# Mutating a minibinder against alpha-ribazole phosphatase

The target was alpha-ribazole phosphatase from Comamonadaceae.

Target sequence: MKLWLVRHAQTDAAPGLCYGSADVGVPTEATLAVAHAMASRLPAGLALAHSPLRRCAELAQAIGKLRPDLATRADPRLAEMDFGAWEGQPWSSIARTEFDAWTCNFAEGIPGGHGESTACFMQRIGTAFDEWRASQQDAVWVTHAGVMRAVALLHRGVRRVDDAAQWPSAPIDYGACQLIECG

Starting binder sequence: MSEKERELFRRLKEAHSHVKSIEVKEDRVIVYLEDGTPPPIYLEKATDMTQEDVDYAVRHFKMANSWQ

Predicted structure:
Amino acid sequence: MKLWLVRHAQTDAAPGLCYGSADVGVPTEATLAVAHAMASRLPAGLALAHSPLRRCAELAQAIGKLRPDLATRADPRLAEMDFGAWEGQPWSSIARTEFDAWTCNFAEGIPGGHGESTACFMQRIGTAFDEWRASQQDAVWVTHAGVMRAVALLHRGVRRVDDAAQWPSAPIDYGACQLIECG
Amino acid sequence: MSEKERELFRRLKEAHSHVKSIEVKEDRVIVYLEDGTPPPIYLEKATDMTQEDVDYAVRHFKMANSWQ
């Protein structure tokens, strides 16, 4: 059983901006380029779910125009992490003490004062992942780098991350496509 | 480059293979990637980096580049 994970194209946001769950845009040409690549790569018979954030929703729509055989739906559980008040600010502007307060209490800490804990983030993605495994259907998720890292952890049986050093950090390029296989 | 700066570079490149080079300024570290330059990592005292500064810069870089 196969799950394809697709990261949205590069956004309009200034380099290094923390945007998380903020609904930033993507240049249309960048979305279309990724959509064409995915349309040619994705096999038939996939159920397509996507983050409701427009950078993913627009990509899913563009793919669907090229591949009308792919049934598509929005799934709010596939949205990126909510970083609260940090959203809209450069990552570099976040005070060291606030940043460390989050990373030193990584599972339960609330970034930006009103964001989402990593534990809550992992739980909502874990529920979607469990439903996908139970469905016995091949799928594609059009989503974000944080969600793709959460899926990688879930695939290895890790459902909670207490130590921030355990968070996967290997590069995931914009428009990247990864495959998860479950027996 | 100082010993701390060399350690920082090694750890950043280990964490992210696209790291090309670093530049240490008075109050910040600039990390150059093969395909772009993310914002600098601000340090409170950058004239002589401490071990705590190196550890923070690595944590910040890894986490800031792991999302979105």

Every structure and every effect on binding described here came from computation, not from an experiment.

## The binder's second helix and target Trp91 to Asp100

The first mutant combined Pro40Ile and His60Asn. Binder Pro40 had grazed target Ser92, while His60 lay against target Trp91 and Phe99 and hydrogen-bonded to the Trp91 backbone. Computed binding hardly moved, and the start remained the working design. Ile40 made no lasting contact, and Asn60 reproduced the histidine's interactions, which probably explains the tolerance.

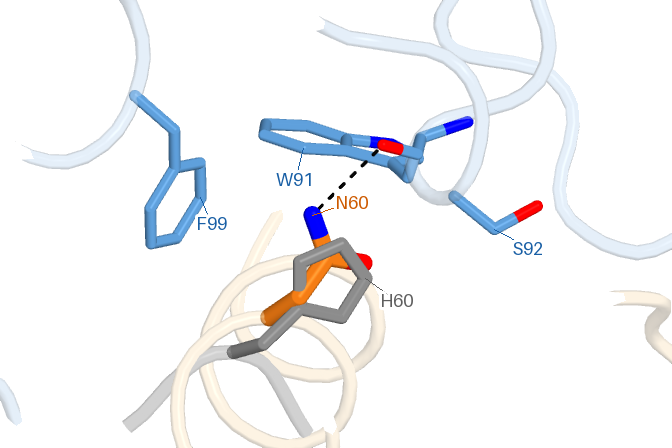
His60Asn beside target Trp91, Ser92 and Phe99, with the old side chain gray, the new one orange and target residues blue. Dashes in these pictures mark polar contacts in a single prediction; some don't hold up in repeat predictions, and the text doesn't count them.

Next came Asp53Ile with Tyr56Pro. The aspartate had formed a salt bridge with target Arg96, and the tyrosine had rested on Arg96, Phe99 and Asp100. The modelled interface deteriorated sharply. The salt bridge vanished and Pro56 only brushed Arg96. Proline also lacks the backbone NH that a helix uses, so it may have distorted this segment.

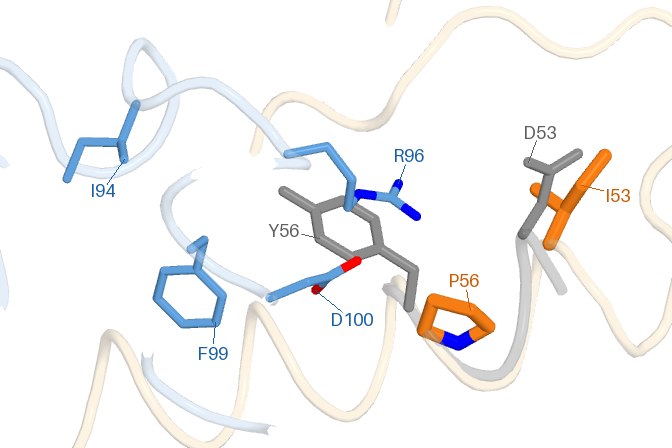
Tyr56Pro and Asp53Ile near target Arg96, Phe99 and Asp100.

Tyr56Arg alone replaced that same ring over target Arg96, Phe99 and Asp100. It was computed to be unfavorable. Arg56 paired with Asp100 but did not pack against Phe99, and binder Asp53 lost its salt bridge. Giving up aromatic packing while placing a positive charge beside target Arg96 likely outweighed the new ion pair.

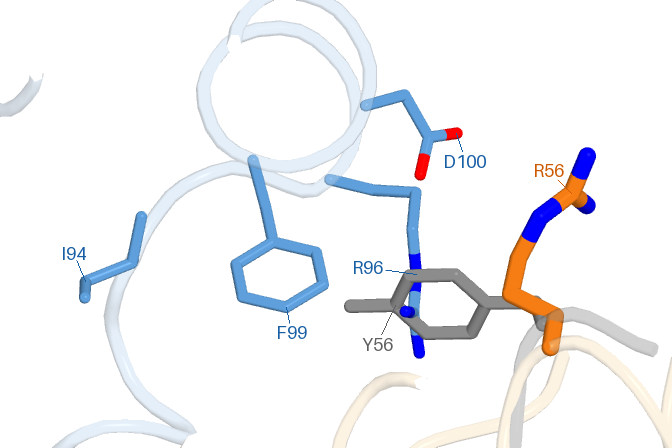
Tyr56Arg with target Ile94, Arg96, Phe99 and Asp100.

## The C-terminal tail and the helix leading into it

Glu52Lys was paired with Gln68Gly. Binder Glu52 had hydrogen-bonded through its backbone to target Arg96. The terminal Gln68 had used its backbone to bond to target Arg7, His8, Glu80 and Ala145, and its side chain to reach Leu17 through Gly20 and Trp91. Computed binding went up, and this became the working design.

Lys52 kept the backbone bond, and Gly68 kept those to target Arg7, Glu80 and Ala145. Elsewhere, binder Ala15 and Lys62 gained hydrogen bonds to target Ser169 and Ala165, respectively. Glutamine may have been a strained fit despite its many contacts, though neither mutation was tested alone.

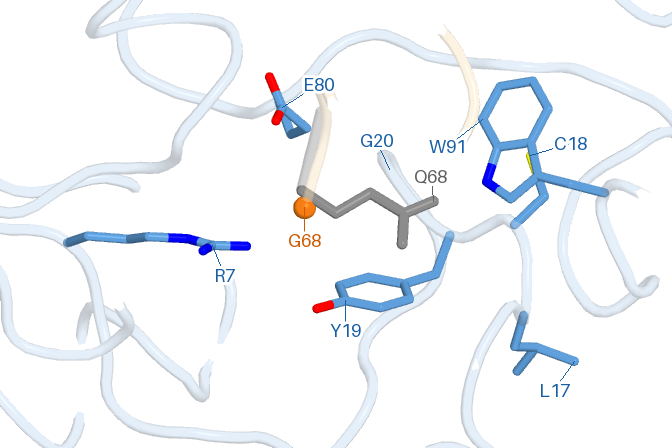
Gln68Gly among target Arg7, Leu17 to Gly20, Glu80 and Trp91.

Tyr56Phe and His60Asn then changed the ring on target Arg96 and Phe99 and the histidine on Trp91 and Phe99. The modelled interface deteriorated. Both replacements kept that packing, and Asn60 added a bond to the target Ser92 backbone, but binder Ala15 and His16 lost their hold on target Ser169 and Pro171. Asn60 had been tolerated earlier, which casts some suspicion on the missing tyrosine hydroxyl, but the local contacts offered no clear explanation.

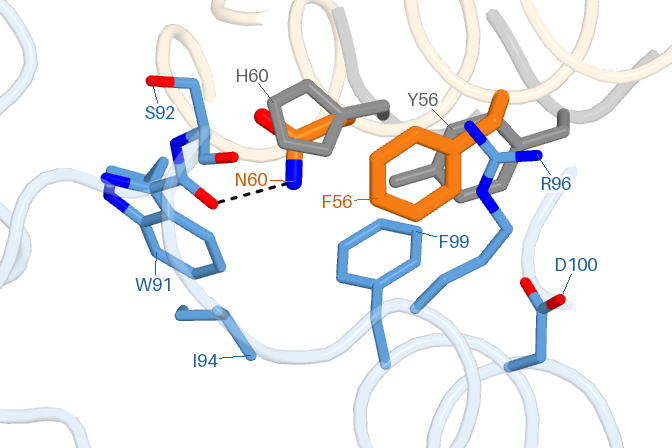
His60Asn and Tyr56Phe near target Trp91, Ser92, Arg96 and Phe99.

Another mutant carried Asn65Tyr and Trp67Glu. The Asn65 backbone had bonded to target Arg149, and Trp67 had sat among target Met81, Phe83, Trp91, Trp102, Phe121, Gly146 and Trp167. Computed binding went down steeply. Tyr65 lost the backbone bond, while Glu67 packed only against Trp91 and lay near the like charge of target Glu80. Putting an acid in place of a large ring in this hydrophobic pocket was probably the main cost.

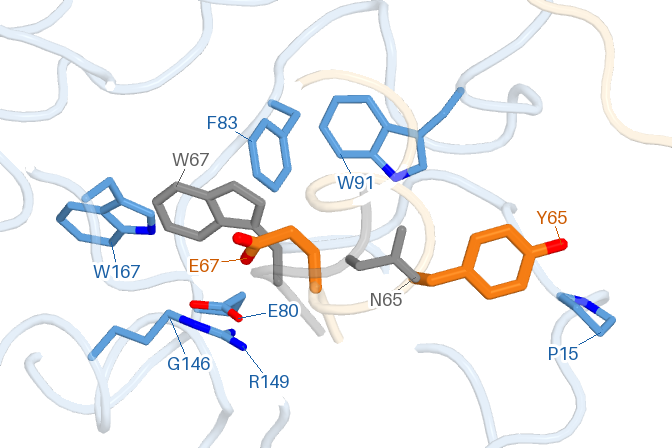
Trp67Glu and Asn65Tyr with target Glu80, Phe83, Trp91, Arg149 and Trp167.

Asn65Trp and Ser66Tyr replaced neighbors whose backbones both bonded to target Arg149, with the serine also leaning against it. The pair was computed to be unfavorable. Tyr66 preserved the serine's contacts, but Trp65 found no stable partner, and binder Met63 slipped off target Ala164. The end of the helix may have had too little room for both large rings.

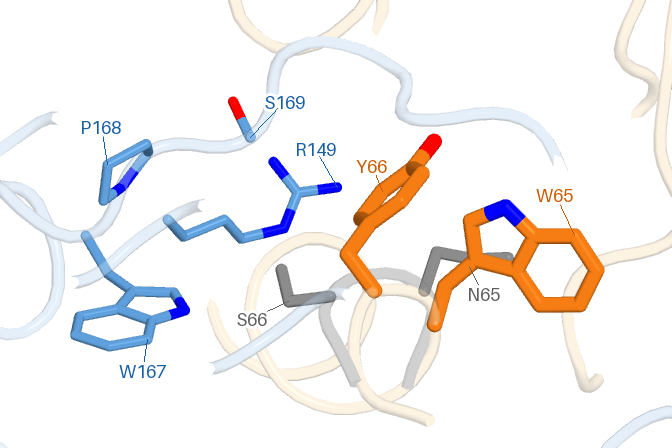
Ser66Tyr and Asn65Trp beside target Arg149, Trp167, Pro168 and Ser169.

Lys52Ser came with Ala64Glu. The lysine's backbone had bonded to target Arg96, and the alanine had touched target Trp91. Computed binding went down. Ser52 actually added a side-chain hydrogen bond to Arg96, and Glu64 still met Trp91. Partly burying a carboxylate can be costly, but these contacts did not establish which mutation was responsible.

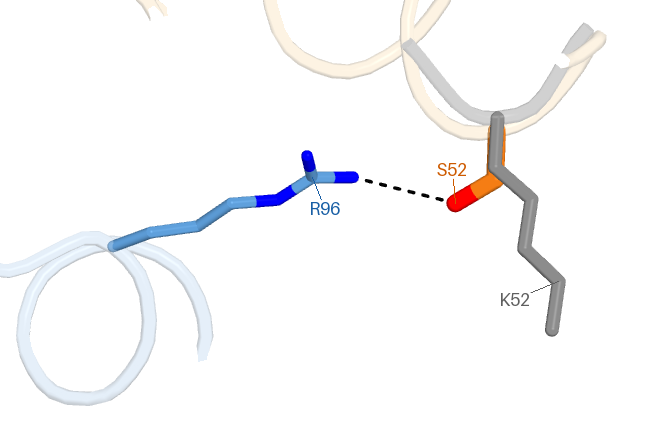
Lys52Ser next to target Arg96.

Asn65Val and Gly68Ser altered residues that had bonded through their backbones, the first to target Arg149 and the second to Arg7, Glu80 and Ala145. The modelled interface improved, and both mutations entered the working design. Those bonds survived, while Ser68 packed against target Tyr19 and hydrogen-bonded to its backbone. Binder Ala15 and His16 also gained bonds to the backbones of target Ala170 and Ser169. Serine plausibly supplied a polar contact without glutamine's bulk, although Val65 may have contributed.

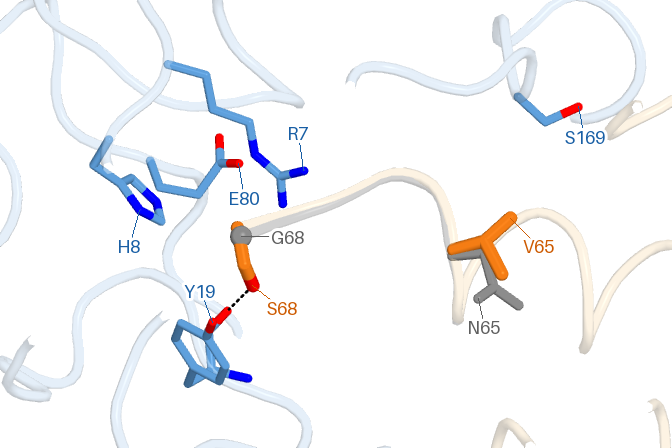
Gly68Ser and Asn65Val with target Arg7, His8, Tyr19, Glu80 and Ser169.

## The rim and the surface around target Trp91

Ser17Leu and Ala64Ile changed a loop serine that skimmed target Pro171 and the alanine on target Trp91. This mutant was computed to be strongly unfavorable. Leu17 had no persistent contact, Ile64 stayed on Trp91, and the recently gained bonds from binder Ala15 and His16 disappeared. Leucine may have disturbed that loop, or the beta-branched isoleucine may have fitted poorly in the helix.

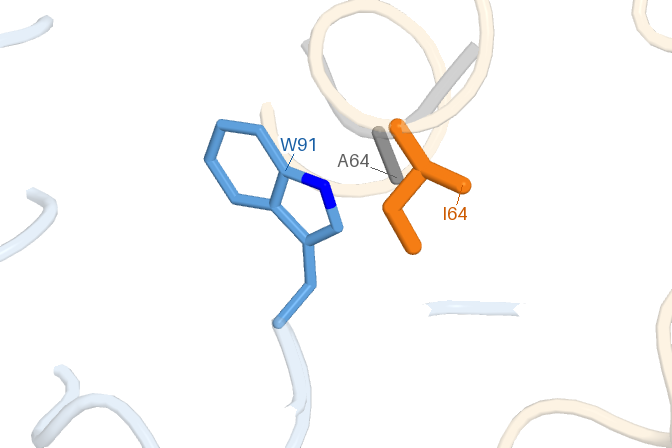
Ala64Ile against target Trp91.

Glu14Lys reversed a charge in the binder's first helix, at a position with no regular target contact. Computed binding was essentially unchanged, and the mutation was not kept. The lysine made no contact either, so it was probably too far away to matter.

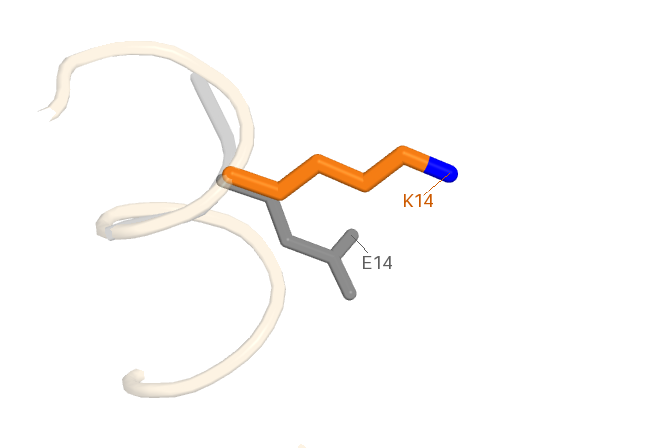
Glu14Lys, with no target residue close enough to be drawn.

Pro39Leu replaced a residue in the binder's third strand that had rested on target Gly16. It was computed to be favorable and joined the working design. Leu39 itself only grazed Gly16, but binder Thr37 now met target Pro15, and binder Arg59 met target Phe99. The benefit may have been indirect, with the strand settling differently once freed of proline's rigid ring.

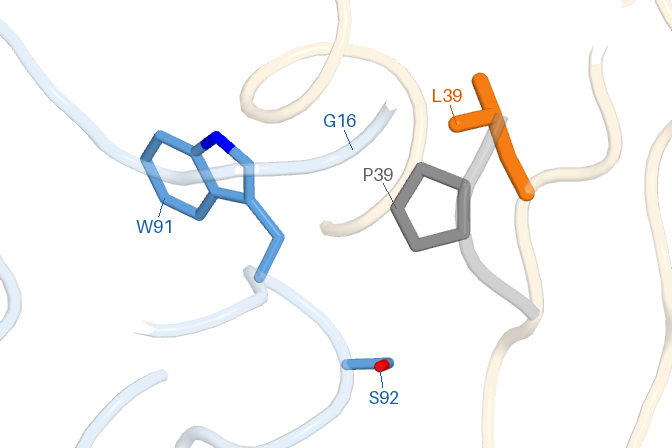
Pro39Leu near target Gly16, Trp91 and Ser92.

## The helix face against target Phe99 and Ala165

Arg59Val was combined with Ala64Leu. The arginine had lain on target Phe99 and formed a salt bridge with Asp100, and the alanine had contacted Trp91. The modelled interface neither improved nor deteriorated, so the working design stood. Val59 packed against target Phe99, Thr103 and Ala165, perhaps offsetting the lost salt bridge. Leu64 remained on Trp91, suggesting that size alone did not explain the earlier result with isoleucine.

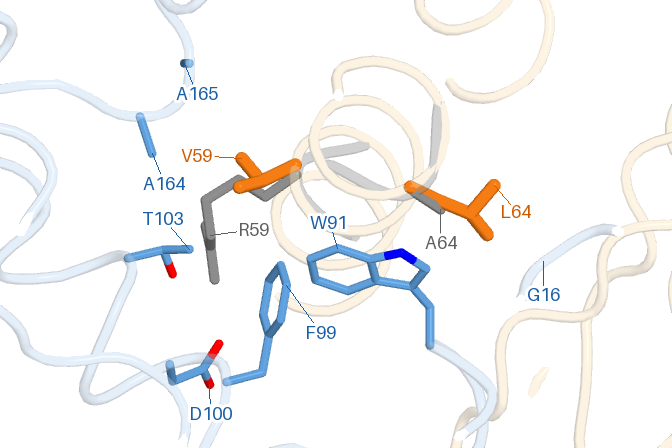
Arg59Val and Ala64Leu with target Trp91, Phe99, Asp100, Thr103 and Ala165.

Lys62Arg and Ala64Glu followed. The lysine had bonded to the backbones of target Ala165 and Trp167 and touched Ser169, while the alanine sat on Trp91. Computed binding stayed about level, and neither mutation was retained. Arg62 added a bond to the target Ala164 backbone, and Glu64 kept the Trp91 contact. Either glutamate cost little here, which would implicate Lys52Ser in the earlier decline, or the arginine compensated for it.

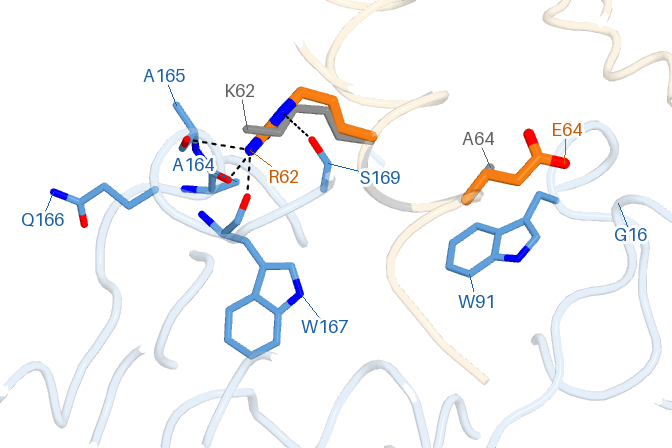
Lys62Arg and Ala64Glu near target Trp91, Ala164, Ala165, Trp167 and Ser169.

His60Leu replaced a histidine that by now packed against target Trp91 and Phe99 without its original hydrogen bond. The mutation was computed to be neutral and was left out. Leucine touched the same rings, implying that packing mattered more here than polarity.

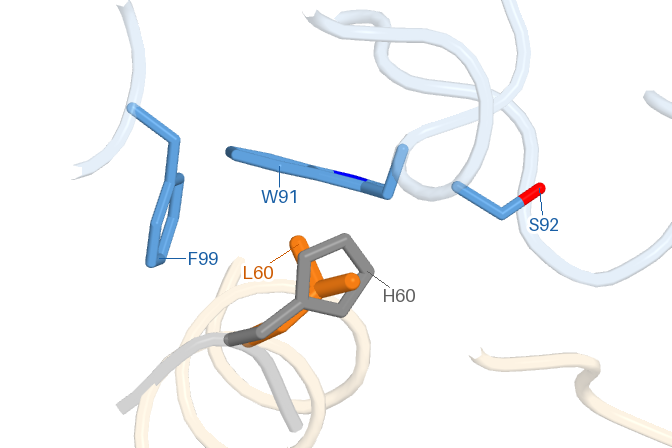
His60Leu beside target Trp91, Ser92 and Phe99.

## The interface as a whole

The best design carried Pro39Leu, Glu52Lys, Asn65Val and Gln68Ser relative to the start. Its computed binding was far better, and its interface was predicted with confidence.

Final binder sequence: MSEKERELFRRLKEAHSHVKSIEVKEDRVIVYLEDGTPLPIYLEKATDMTQKDVDYAVRHFKMAVSWS

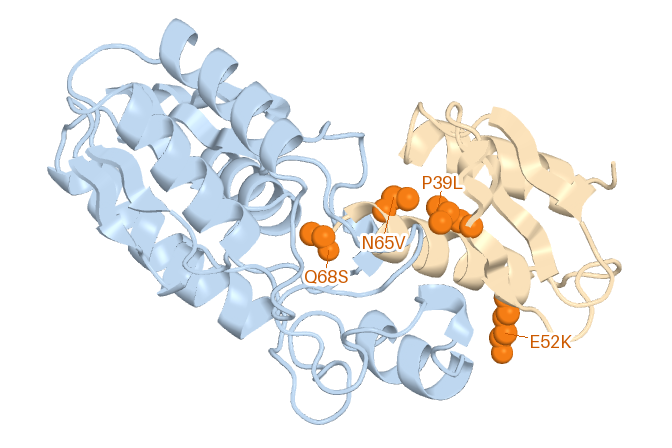
The final complex, with the target pale blue, the binder pale orange and side chains that differ from the start as orange spheres.

The predictions favor a binder whose second helix and tail carry the interface. Binder Trp67 fills the target's aromatic pocket, supported by the hydrophobic Met63, which was never varied. Position 68 appears to suit a small residue, with serine reaching target Tyr19 while its backbone bonds to Arg7, Glu80 and Ala145. Along the helix, the favored designs keep Tyr56 on target Arg96 and Phe99, and Asp53 paired with Arg96.

Binder positions 59 and 60 seem to accept polar or aliphatic side chains that pack on target Phe99, and position 62 suits a long hydrogen-bond donor such as lysine or arginine. Alanine is enough at 64, and leucine is favored over proline at 39. The predictions argue against arginine at 56 and, on the evidence of paired mutations, against proline at 56, an acid at 67, large aromatics at both 65 and 66, and leucine at 17 together with isoleucine at 64.